# Reading a nanobody interface on a bacterial hemin receptor, edit by edit

The target is a hemin receptor from bacteria; the sequence shown may be one domain of it. The binder is a nanobody, a single antibody domain that reaches its target mainly through three loops, CDR1, CDR2 and CDR3. Numbering is sequential along each chain shown, not an antibody scheme.

Target sequence: MTLSTHQIDLIQSSFTSAIVASDEVAATFYARLFELDPSLRHLFKGDMYAQGIKLMQLLGVLVAGLYELESHLVPAIEGLGQRHVHYGVKPEDYGTVGQALLWALDETLGSEFTPEVRDAWTEVYGIVVQVITERVYGAQKPI

Starting nanobody: QVQLQESGGGLVQAGGSLRLSCAASGNTFDLALMGWYRQAPGKEREFVAAIFSSGSSGYADSVKGRFTISRDNAKNTVYLQMNSLKPEDTAVYYCASLLTGYWGQGTQVTVSS

Structure prediction before any mutation:
């Protein structure tokens, strides 16, 4: 993991701003996600408002765990990735998810989503994808 | 399990100050992101402030510069220092563990004009 303490502070501070508009962040994320790839809609069943609450809690867990990577964050990411494999999520789908996430933060945070903040979120998302790719999808590869 | 208990509410005149406390118990990670929300009569709950165990914090625009959130990790206690209080700050104030979704019982703050 290559995040600096300054980057972690930027992510945590900007996430407290995102909490104010958590319903808007979630709604913007899903709207953009399905615009980018309509086929992903089949992975989300049930009440989309409830899915938005789960998304924001998941983001909170990831953001809060940035200082405690091995004890809390990596196990949580592994569990998430294993469930996604079960539902048919492919490794390439995470690129689309990342684009939608950064879009939603940009739209919701506005001027607070500076290039430096965007770069920090991009790095965090890259770590999430790396953990899932190596620990979940990599574990399924032939020996 | 997370348990949260607020204290420090009361009646204060406009321009005055109050300090709210939240005694928390639970796993260290469950308490890693703590916050204050408030609910005025007839309104939905609104975000006031949040603080990570790292000390990183943020505020709603309506309270910036007047309210300060802080925490004592050794005591598992979160504080909200409220200065320059206005009648529109009148609400029940709730302590929350944002990662778990647990809320305290709330403490009433009433600001008289």
């Amino acid at each position: 993991m290559t995040l600096s303490t300054h980057q972690i502070d930027l992510i945590q501070s900007s996430f407290t701003s995102a909490i104010v508009a958590s319903d808007e962040v979630a709604a913007t994320f899903y709207a953009r996600l399905f615009e980018l790839d309509p086929s992903l809609r089949h992975l989300f069943k049930g009440d989309m408002y409830a899915q938005g609450i789960k998304l924001m809690q998941l983001l909170g867990v990831l953001v809060a765990g940035l200082y405690e990577l091995e004890s809390h964050l990596v196990p949580a990411i592994e569990g998430l990735g294993q469930r996604h494999v079960h539902y048919g999520v492919k490794p390439e789908d995470y690129g689309t998810v990342g684009q939608a996430l950064l879009w939603a933060l940009d739209e919701t945070l506005g001027s607070e989503f500076t290039p430096e903040v965007r770069d920090a979120w991009t790095e965090v998302y890259g770590i999430v994808v790396q953990v899932i790719t190596e620990r979940v999808y990599g574990a399924q590869k032939p020996i | 399990q997370v348990q949260l208990q607020e204290s420090g509410g009361g009646l204060v005149q406009a321009g005055g100050s109050l300090r709210l406390s939240c005694a928390a118990s639970g796993n260290t990670f469950d308490l890693a992101l703590m916050g204050w929300y408030r609910q005025a009569p007839g309104k939905e709950r609104e975000f006031v402030a949040a603080i990570f165990s790292s000390g990183s914090s943020g505020y709603a625009d309506s309270v910036k510069g007047r309210f300060t959130i802080s925490r004592d990790n050794a005591k598992n206690t979160v504080y909200l220092q409220m200065n320059s209080l206005k009648p529109e700050d009148t609400a029940v104030y709730y302590c929350a563990s944002l990662l778990t979704g647990y809320w305290g019982q709330g403490t009433q703050v009433t600001v008289s004009s």

The site is mostly helical and rich in nonpolar side chains, with some polar ones at its edges. In the starting model, the binder's Phe29 (CDR1) lies against the target's Val61, Ala64, Gly65 and His72. Phe52 (CDR2) covers the target's Gln12, Thr16, Val63 and Ala64, while Phe47 (framework) meets Ile19 and Val20.

Both the structures and the effects on binding described here come from a prediction model, not from laboratory tests, so whether any design really binds is unknown. Each design below alters the best design so far, which at first is the starting nanobody.

## A50G/S56D/L99E

Q: Two edits fall in CDR2, A50G and S56D, and one in CDR3, L99E. What do a smaller residue and two acids do?

A: The design is predicted to be harmful, by a wide margin, and the starting nanobody is kept. The binder's Leu99 had rested on the target's Gly60, Val61 and Ala64, and Ser56 had hydrogen-bonded to Asp9. The variant has no reliable pose. A likely reason is charge: Glu99 would face a nonpolar patch, and Asp56 would face another acid.

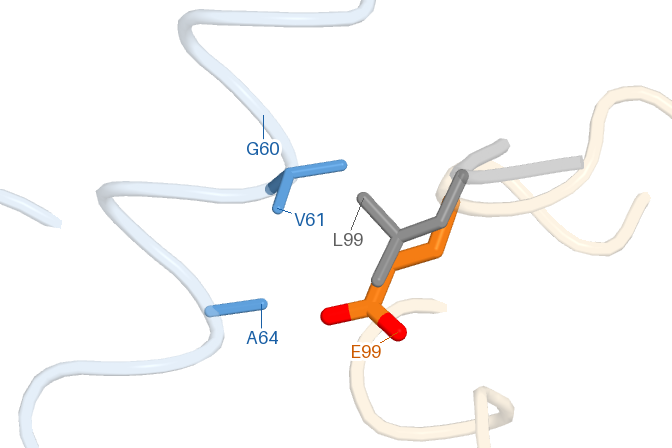
L99E laid onto the earlier design's pose, with the old side chain gray, the new one orange and the target's Gly60, Val61 and Ala64 blue. Each close-up shows one of several predicted models, with close polar atoms joined by dashes; some don't hold up in repeat predictions, and the text doesn't count them.

## S54H/S56P

Q: Two CDR2 serines change, one to an aromatic ring and one to proline. Does the loop gain or lose?

A: The modelled interaction gets much stronger, and both edits are carried forward. Ser54 had hydrogen-bonded to the target's Gln12 and touched Tyr67; His54 keeps only Tyr67. Pro56 gives up the hydrogen bond to Asp9 and rests on Gln12 instead. Perhaps two larger, less serine-like surfaces suit this edge better, but the contacts alone don't explain so large a gain.

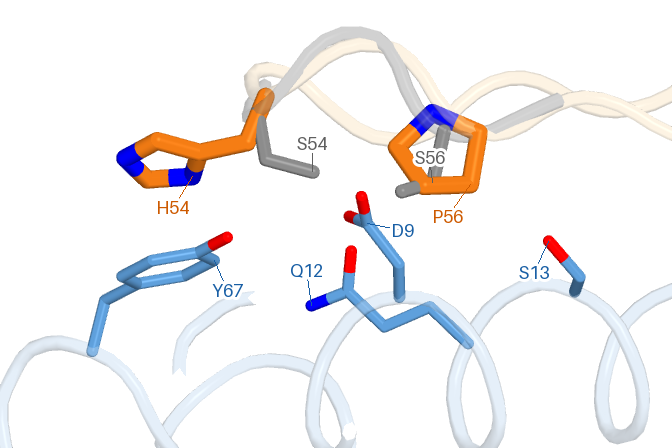
S54H and S56P beside the target's Asp9, Gln12, Ser13 and Tyr67.

## F29V/L33V/G101Y

Q: Two CDR1 side chains shrink, and a CDR3 glycine becomes tyrosine. Can the interface absorb both?

A: By the score this is far inferior, so the best design so far stands. Phe29 had covered the target's Val61, Ala64, Gly65 and His72, Leu33 had met Phe15 and Ile19, and Gly101 had sat lightly near Gln57. No trustworthy placement emerges for the variant. Lost nonpolar bulk in CDR1 is a plausible cause, though the bulky Tyr101 may contribute.

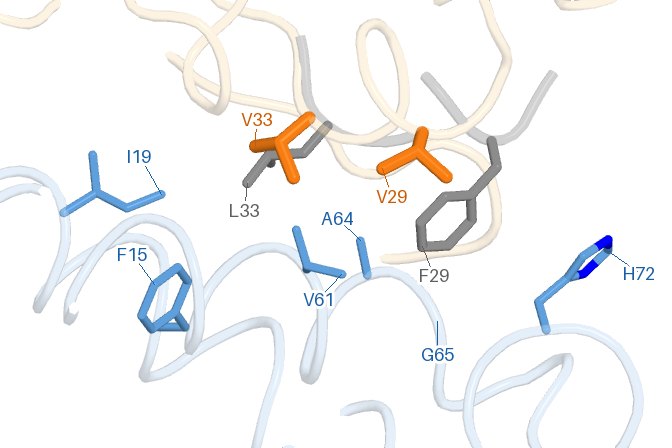
F29V and L33V beside the target's Phe15, Ile19, Val61, Ala64, Gly65 and His72.

## S57D/G58P/Y59G

Q: Three neighbors in CDR2 change together. How much does this stretch matter?

A: The design is computed to be strongly unfavorable and is set aside. Ser57 and Gly58 had only grazed the target's Thr16, and Tyr59 had only grazed Val20, so little direct contact was at stake. The model finds no dependable pose. The new charge and the lost aromatic ring may both hurt, but the edits can't be separated.

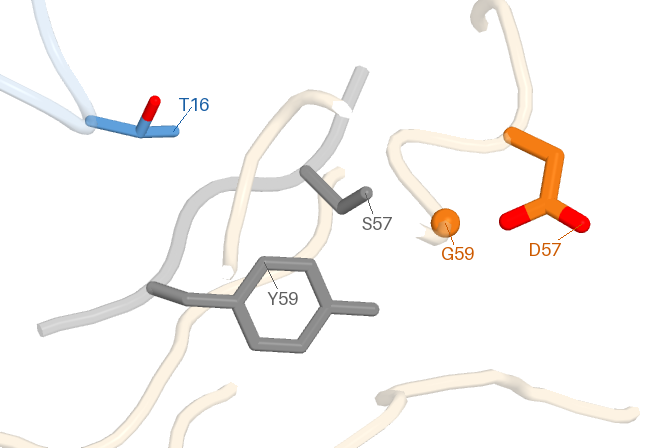
S57D and Y59G laid onto the earlier design's pose, near the target's Thr16.

## F52Y/L99P/G101A

Q: F52Y adds a hydroxyl in CDR2, while L99P and G101A reshape CDR3. Is any of this tolerated?

A: It is predicted to be very harmful, and nothing is carried forward. Phe52 had lain across the target's Gln12, Phe15, Thr16, Val63 and Ala64, Leu99 had covered Gly60, Val61 and Ala64, and Gly101 had come near Gln57. The variant's pose is too uncertain to read. The added polar group and the smaller residue 99 probably both weaken nonpolar packing.

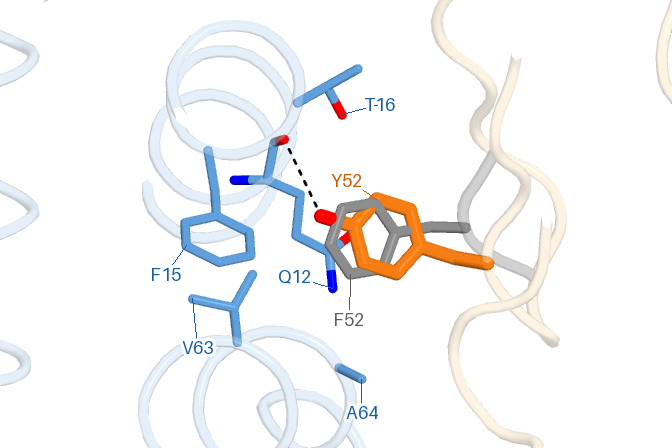
F52Y beside the target's Gln12, Phe15, Thr16, Val63 and Ala64.

## F29L/A50R

Q: Leucine is still nonpolar, so can it replace Phe29 while arginine enters at position 50 in CDR2?

A: The modelled interaction gets far weaker, and the best design so far is unchanged. Phe29 had covered Val61, Ala64, Gly65 and His72 on the target; Ala50 had lightly touched Ile19. The new contacts can't be read with confidence. Leucine lacks the aromatic ring, and arginine brings charge close to a nonpolar residue, so either could be responsible.

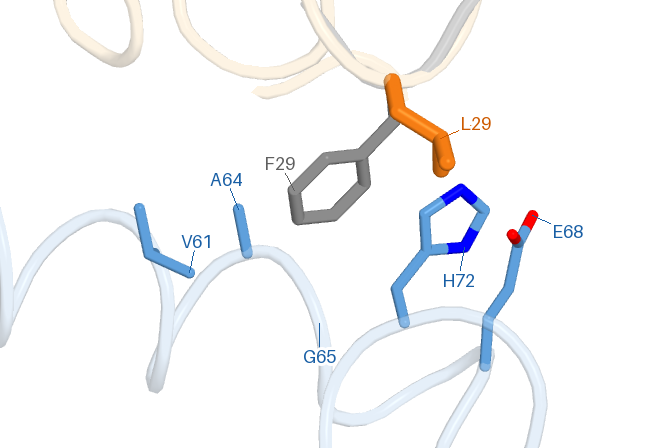
F29L laid onto the earlier design's pose, with the target's Val61, Ala64, Gly65, Glu68 and His72.

## L33F/L98Y/L99A

Q: Two leucines become aromatic, L33F in CDR1 and L98Y in CDR3, while L99A trims a third. Does the exchange balance?

A: The design is far inferior by the score and is dropped. Here the contacts are readable: Phe33 still meets the target's Phe15 and Ile19, and Tyr98 still meets Ile19. Ala99, however, loses Gly60 and Ala64 and only grazes Val61, and Phe29 loses Ala64. The small alanine is the likeliest weak point.

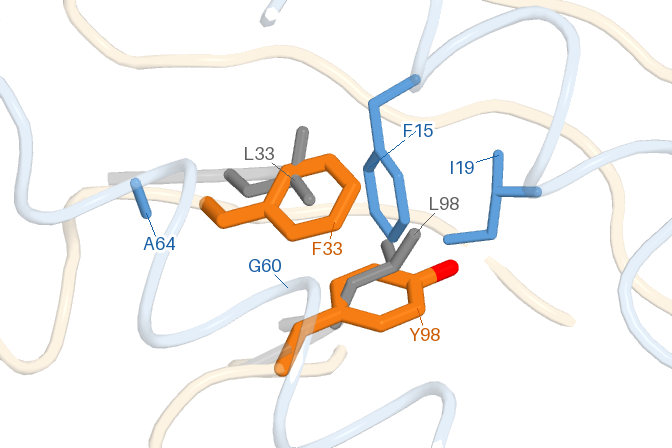
L33F and L98Y beside the target's Phe15, Ile19, Gly60 and Ala64.

## S57P/T100S

Q: S57P is in CDR2, and T100S, a modest trim, is in CDR3. Do such small changes register?

A: They are computed to be strongly unfavorable together, so neither is kept. Ser57 had only skimmed the target's Thr16, and Thr100 had only skimmed Gln57. With no confident placement of the variant, these slight contacts don't explain the size of the drop.

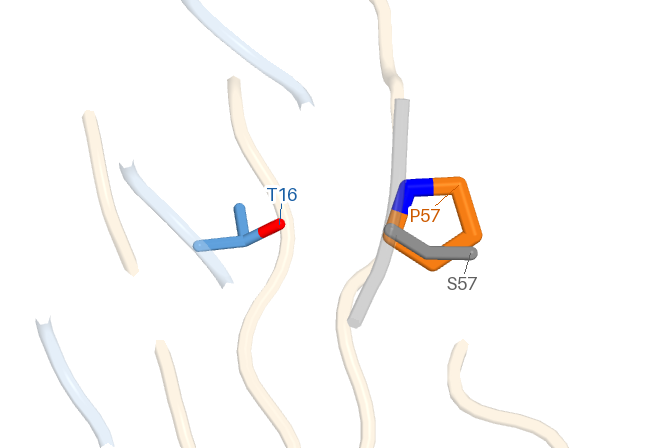
S57P near the target's Thr16.

## F52L/P56S

Q: Phe52 becomes leucine, and position 56 returns to its original serine. What follows?

A: The pair is predicted to be harmful, again by a wide margin, and the best design so far remains. Phe52 had spanned Gln12, Phe15, Thr16, Val63 and Ala64 of the target, and Pro56 had rested on Gln12. The variant's pose is unreliable. Leucine's lack of an aromatic ring may leave the broad surface under residue 52 poorly covered.

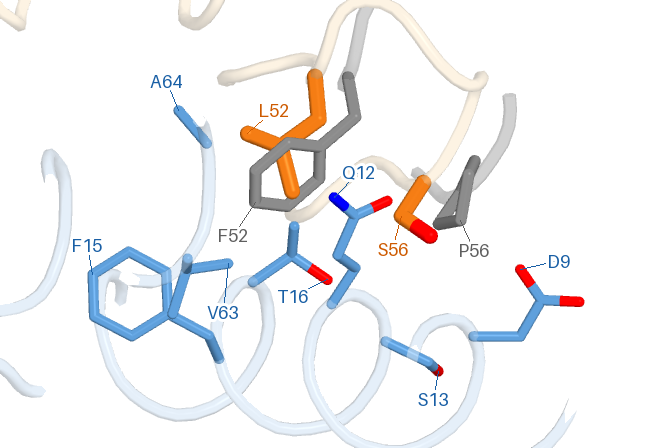
F52L and P56S beside the target's Asp9, Gln12, Ser13, Phe15, Thr16, Val63 and Ala64.

## A32I/L98R/G101S

Q: CDR1 gains bulk through A32I, while CDR3 takes on a charge through L98R and a hydroxyl through G101S. Where does that lead?

A: The design is superior by the score, a plain gain, and all three edits are carried forward. Ile32 now rests on the target's Ala64, which Ala32 had only grazed. Arg98 trades Ile19 for Val61, and Ser101 still just brushes Gln57. Nearby, Leu99 leaves Gly60 and Val61 for Ile19 and Met56, Thr100 gains a hydrogen bond to Gln57, and Phe29 loses Ala64. Ile32's added nonpolar bulk probably helps, but no single edit can claim the credit.

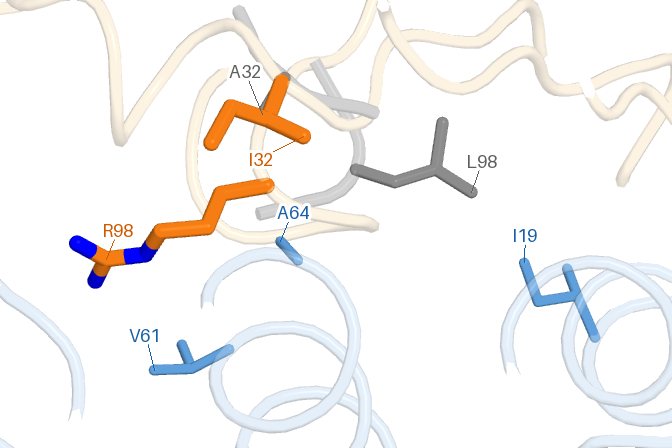
A32I and L98R beside the target's Ile19, Val61 and Ala64.

## F29T/P56H

Q: Threonine replaces Phe29 in CDR1, and histidine replaces Pro56 in CDR2. Can smaller and more polar groups serve?

A: The modelled interaction gets much weaker, and the edits go no further. Phe29 had been in contact with the target's Val61, Gly65 and His72, and Pro56 with Gln12. The prediction doesn't settle on a pose. Threonine is smaller, more polar and not aromatic, which probably costs packing.

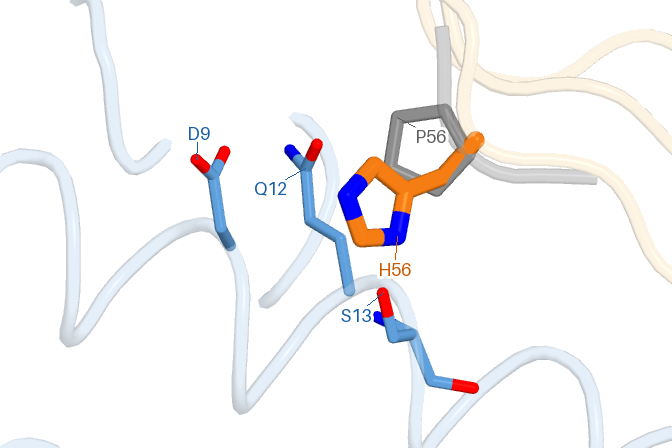
P56H laid onto the earlier design's pose, with the target's Asp9, Gln12 and Ser13.

## F52E/P56S/L99N

Q: Three contact residues change: F52E and P56S in CDR2, and L99N in CDR3. How does the site take more polarity?

A: Badly, according to the model: the design is far inferior by the score and is rejected. Phe52 had covered the target's Gln12, Thr16, Val63 and Ala64, Pro56 had met Gln12, and Leu99 had met Ile19 and Met56. No new contact can be trusted. Charge at 52 and a polar amide at 99 are a poor match for the nonpolar residues there.

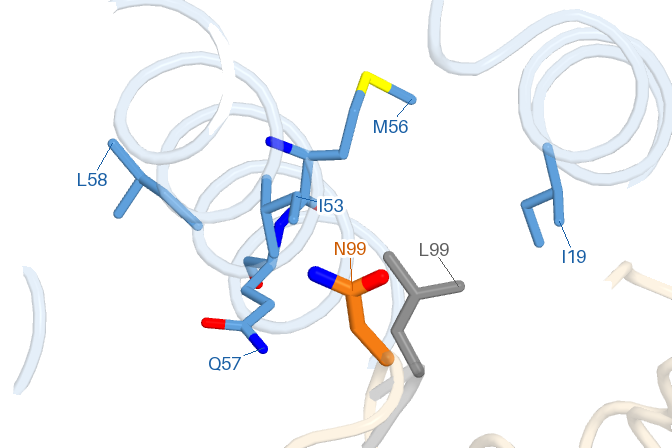
L99N laid onto the earlier design's pose, with the target's Ile19, Ile53, Met56, Gln57 and Leu58.

## H54F/S57G/Y59L

Q: All three edits are in CDR2. Is phenylalanine as good as histidine at 54, with glycine at 57 and leucine at 59?

A: This is computed to be strongly unfavorable, and His54 stays. His54 had rested on the target's Tyr67, with Ser57 lightly near Thr16 and Tyr59 lightly near Val20. The variant lacks a dependable pose. Phe54 keeps an aromatic ring but loses histidine's polarity, which may matter; the other two edits cloud the picture.

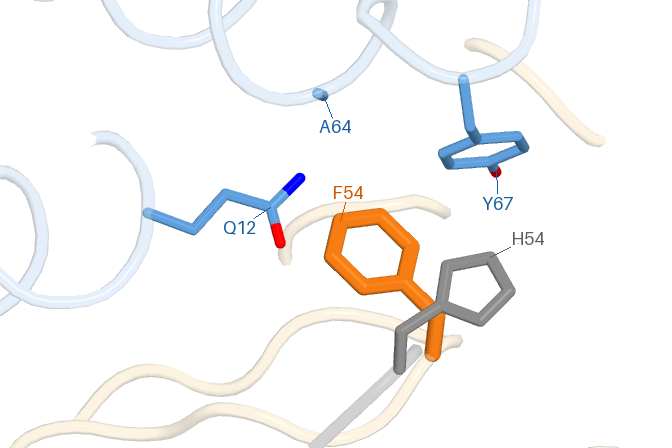
H54F beside the target's Gln12, Ala64 and Tyr67.

## F52W/S57E

Q: Tryptophan is larger than phenylalanine and still aromatic. Does it serve at 52, with glutamate at 57?

A: The design is predicted to be very harmful, and the best design so far holds its place. Yet Trp52 still covers the target's Gln12, Val63 and Ala64, adds Phe15, and swaps packing on Thr16 for a hydrogen bond. Glu57 grazes Thr16 as serine did, and Phe29 regains Ala64. The contacts don't explain the loss; tryptophan's extra size or the new charge might.

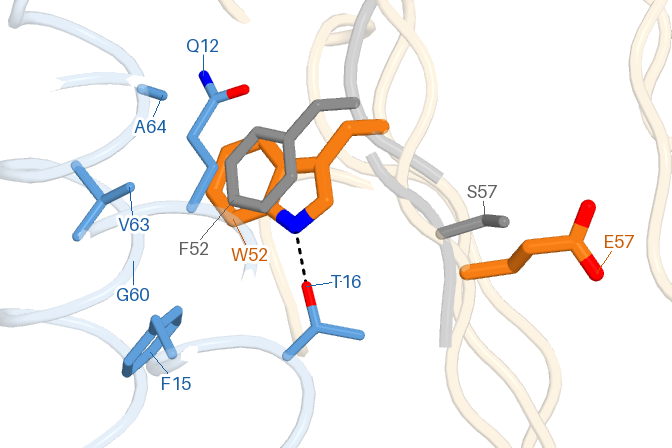
F52W and S57E beside the target's Gln12, Phe15, Thr16, Gly60, Val63 and Ala64.

## L33V/F52D/P56V

Q: Valine enters at 33 in CDR1 and at 56 in CDR2, with aspartate at 52. What happens?

A: The modelled interaction gets far weaker, and none of the three is adopted. Leu33 had met the target's Phe15, Phe52 had covered Gln12, Thr16, Val63 and Ala64, and Pro56 had touched Gln12. The resulting pose can't be relied on. A charged, smaller residue at 52 is a likely contributor.

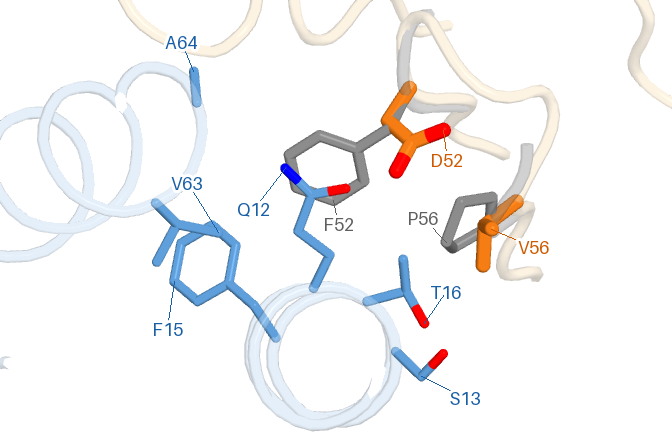
F52D and P56V laid onto the earlier design's pose, with the target's Gln12, Ser13, Phe15, Thr16, Val63 and Ala64.

## F52L/H54V

Q: Two CDR2 rings give way to aliphatic side chains. Is nonpolar character enough?

A: Apparently not: the pair is far inferior by the score and is discarded. Phe52 had lain on Gln12, Thr16, Val63 and Ala64 of the target, and His54 on Tyr67. The model offers no firm pose. Both edits remove aromaticity, which probably matters here.

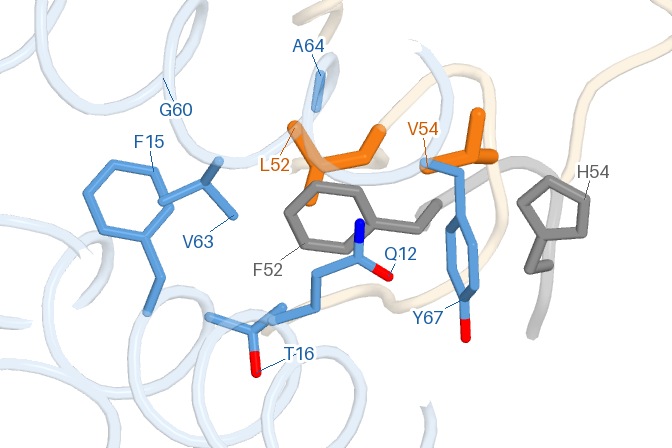
F52L and H54V beside the target's Gln12, Phe15, Thr16, Gly60, Val63, Ala64 and Tyr67.

## H54Y/S101G

Q: Tyrosine replaces His54 in CDR2, and position 101 in CDR3 goes back to glycine. Does another polar ring work?

A: The design is predicted to be harmful, with a large drop, so His54 and Ser101 remain. His54 had rested on the target's Tyr67, and Ser101 had barely reached Gln57. The variant's contacts are uncertain and don't explain the result, though tyrosine's larger size may be a factor.

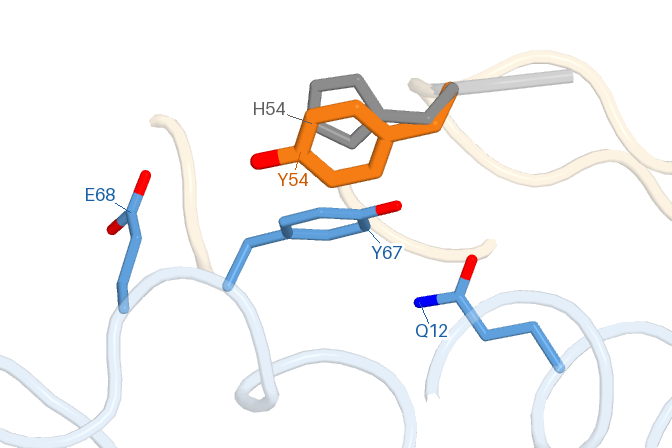
H54Y laid onto the earlier design's pose, with the target's Gln12, Tyr67 and Glu68.

## F52L/L99V/T100A

Q: One CDR2 residue and two in CDR3 are trimmed. Can the interface spare the bulk?

A: It is computed to be strongly unfavorable, and the edits are not kept. Phe52 had covered the target's Gln12, Thr16, Val63 and Ala64, and Leu99 had met Ile19 and Met56. Thr100 had hydrogen-bonded to Gln57 through both its backbone and its side chain. No reliable pose replaces these contacts. Alanine can't make the side-chain hydrogen bond, and all three edits reduce size.

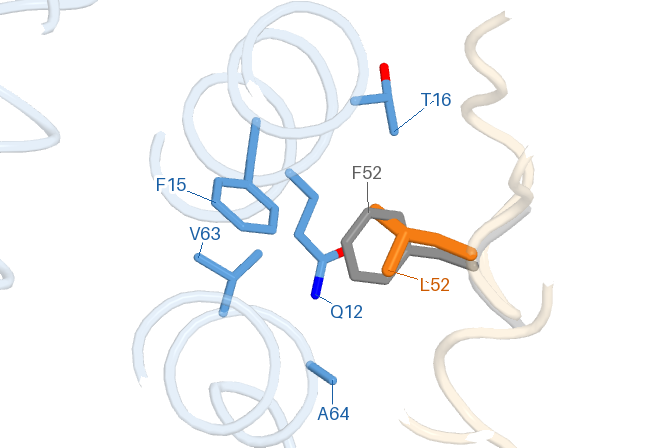
F52L beside the target's Gln12, Phe15, Thr16, Val63 and Ala64.

## The final design

The overall best is the design that A32I/L98R/G101S produced on top of S54H/S56P. It is predicted to be far superior to the starting nanobody, with a confidently modelled interface.

Final nanobody: QVQLQESGGGLVQAGGSLRLSCAASGNTFDLILMGWYRQAPGKEREFVAAIFSHGPSGYADSVKGRFTISRDNAKNTVYLQMNSLKPEDTAVYYCASRLTSYWGQGTQVTVSS

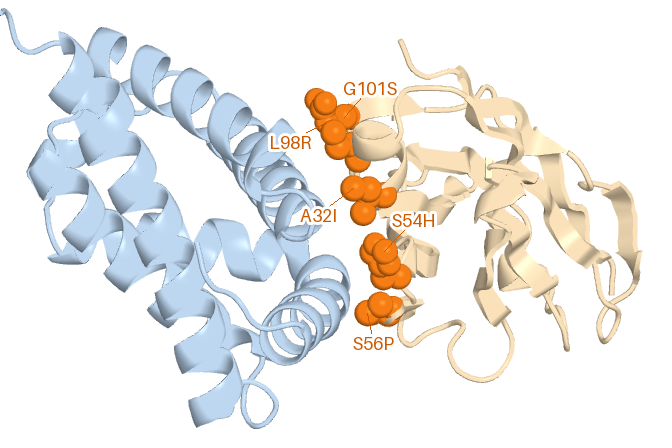
The whole final complex, target pale blue and binder pale orange, with the side chains that differ from the start as orange spheres.

## What this target wants from a binder

The predictions favor a broad nonpolar core. On the binder, Phe52 is its center, facing the target's Gln12, Thr16, Val63 and Ala64. Tyrosine, leucine, tryptophan, glutamate and aspartate all fare much worse there, always alongside other edits. Phe29 also looks best left aromatic, since valine, leucine and threonine all accompany large losses. Leu99 seems to need its nonpolar bulk: smaller, polar or charged replacements all appear in failing combinations. Leu33 belongs to the same core, though its evidence is thinner, and Phe47 makes contact but is never varied.

Around this core, the predictions favor His54 against the target's Tyr67 and Pro56 against Gln12. Ile32, Arg98 and Ser101 arrive together, so their separate values are unknown. Thr100 is worth keeping for its modelled hydrogen bonds to Gln57.

What to avoid, on this evidence, is charge at 52 or 99, lost bulk at 29 or 99, and casual changes at 57 to 59, where contacts are light but every combination tried does much worse. Because no edit is tested alone, these are leads to check one at a time, and then in the laboratory.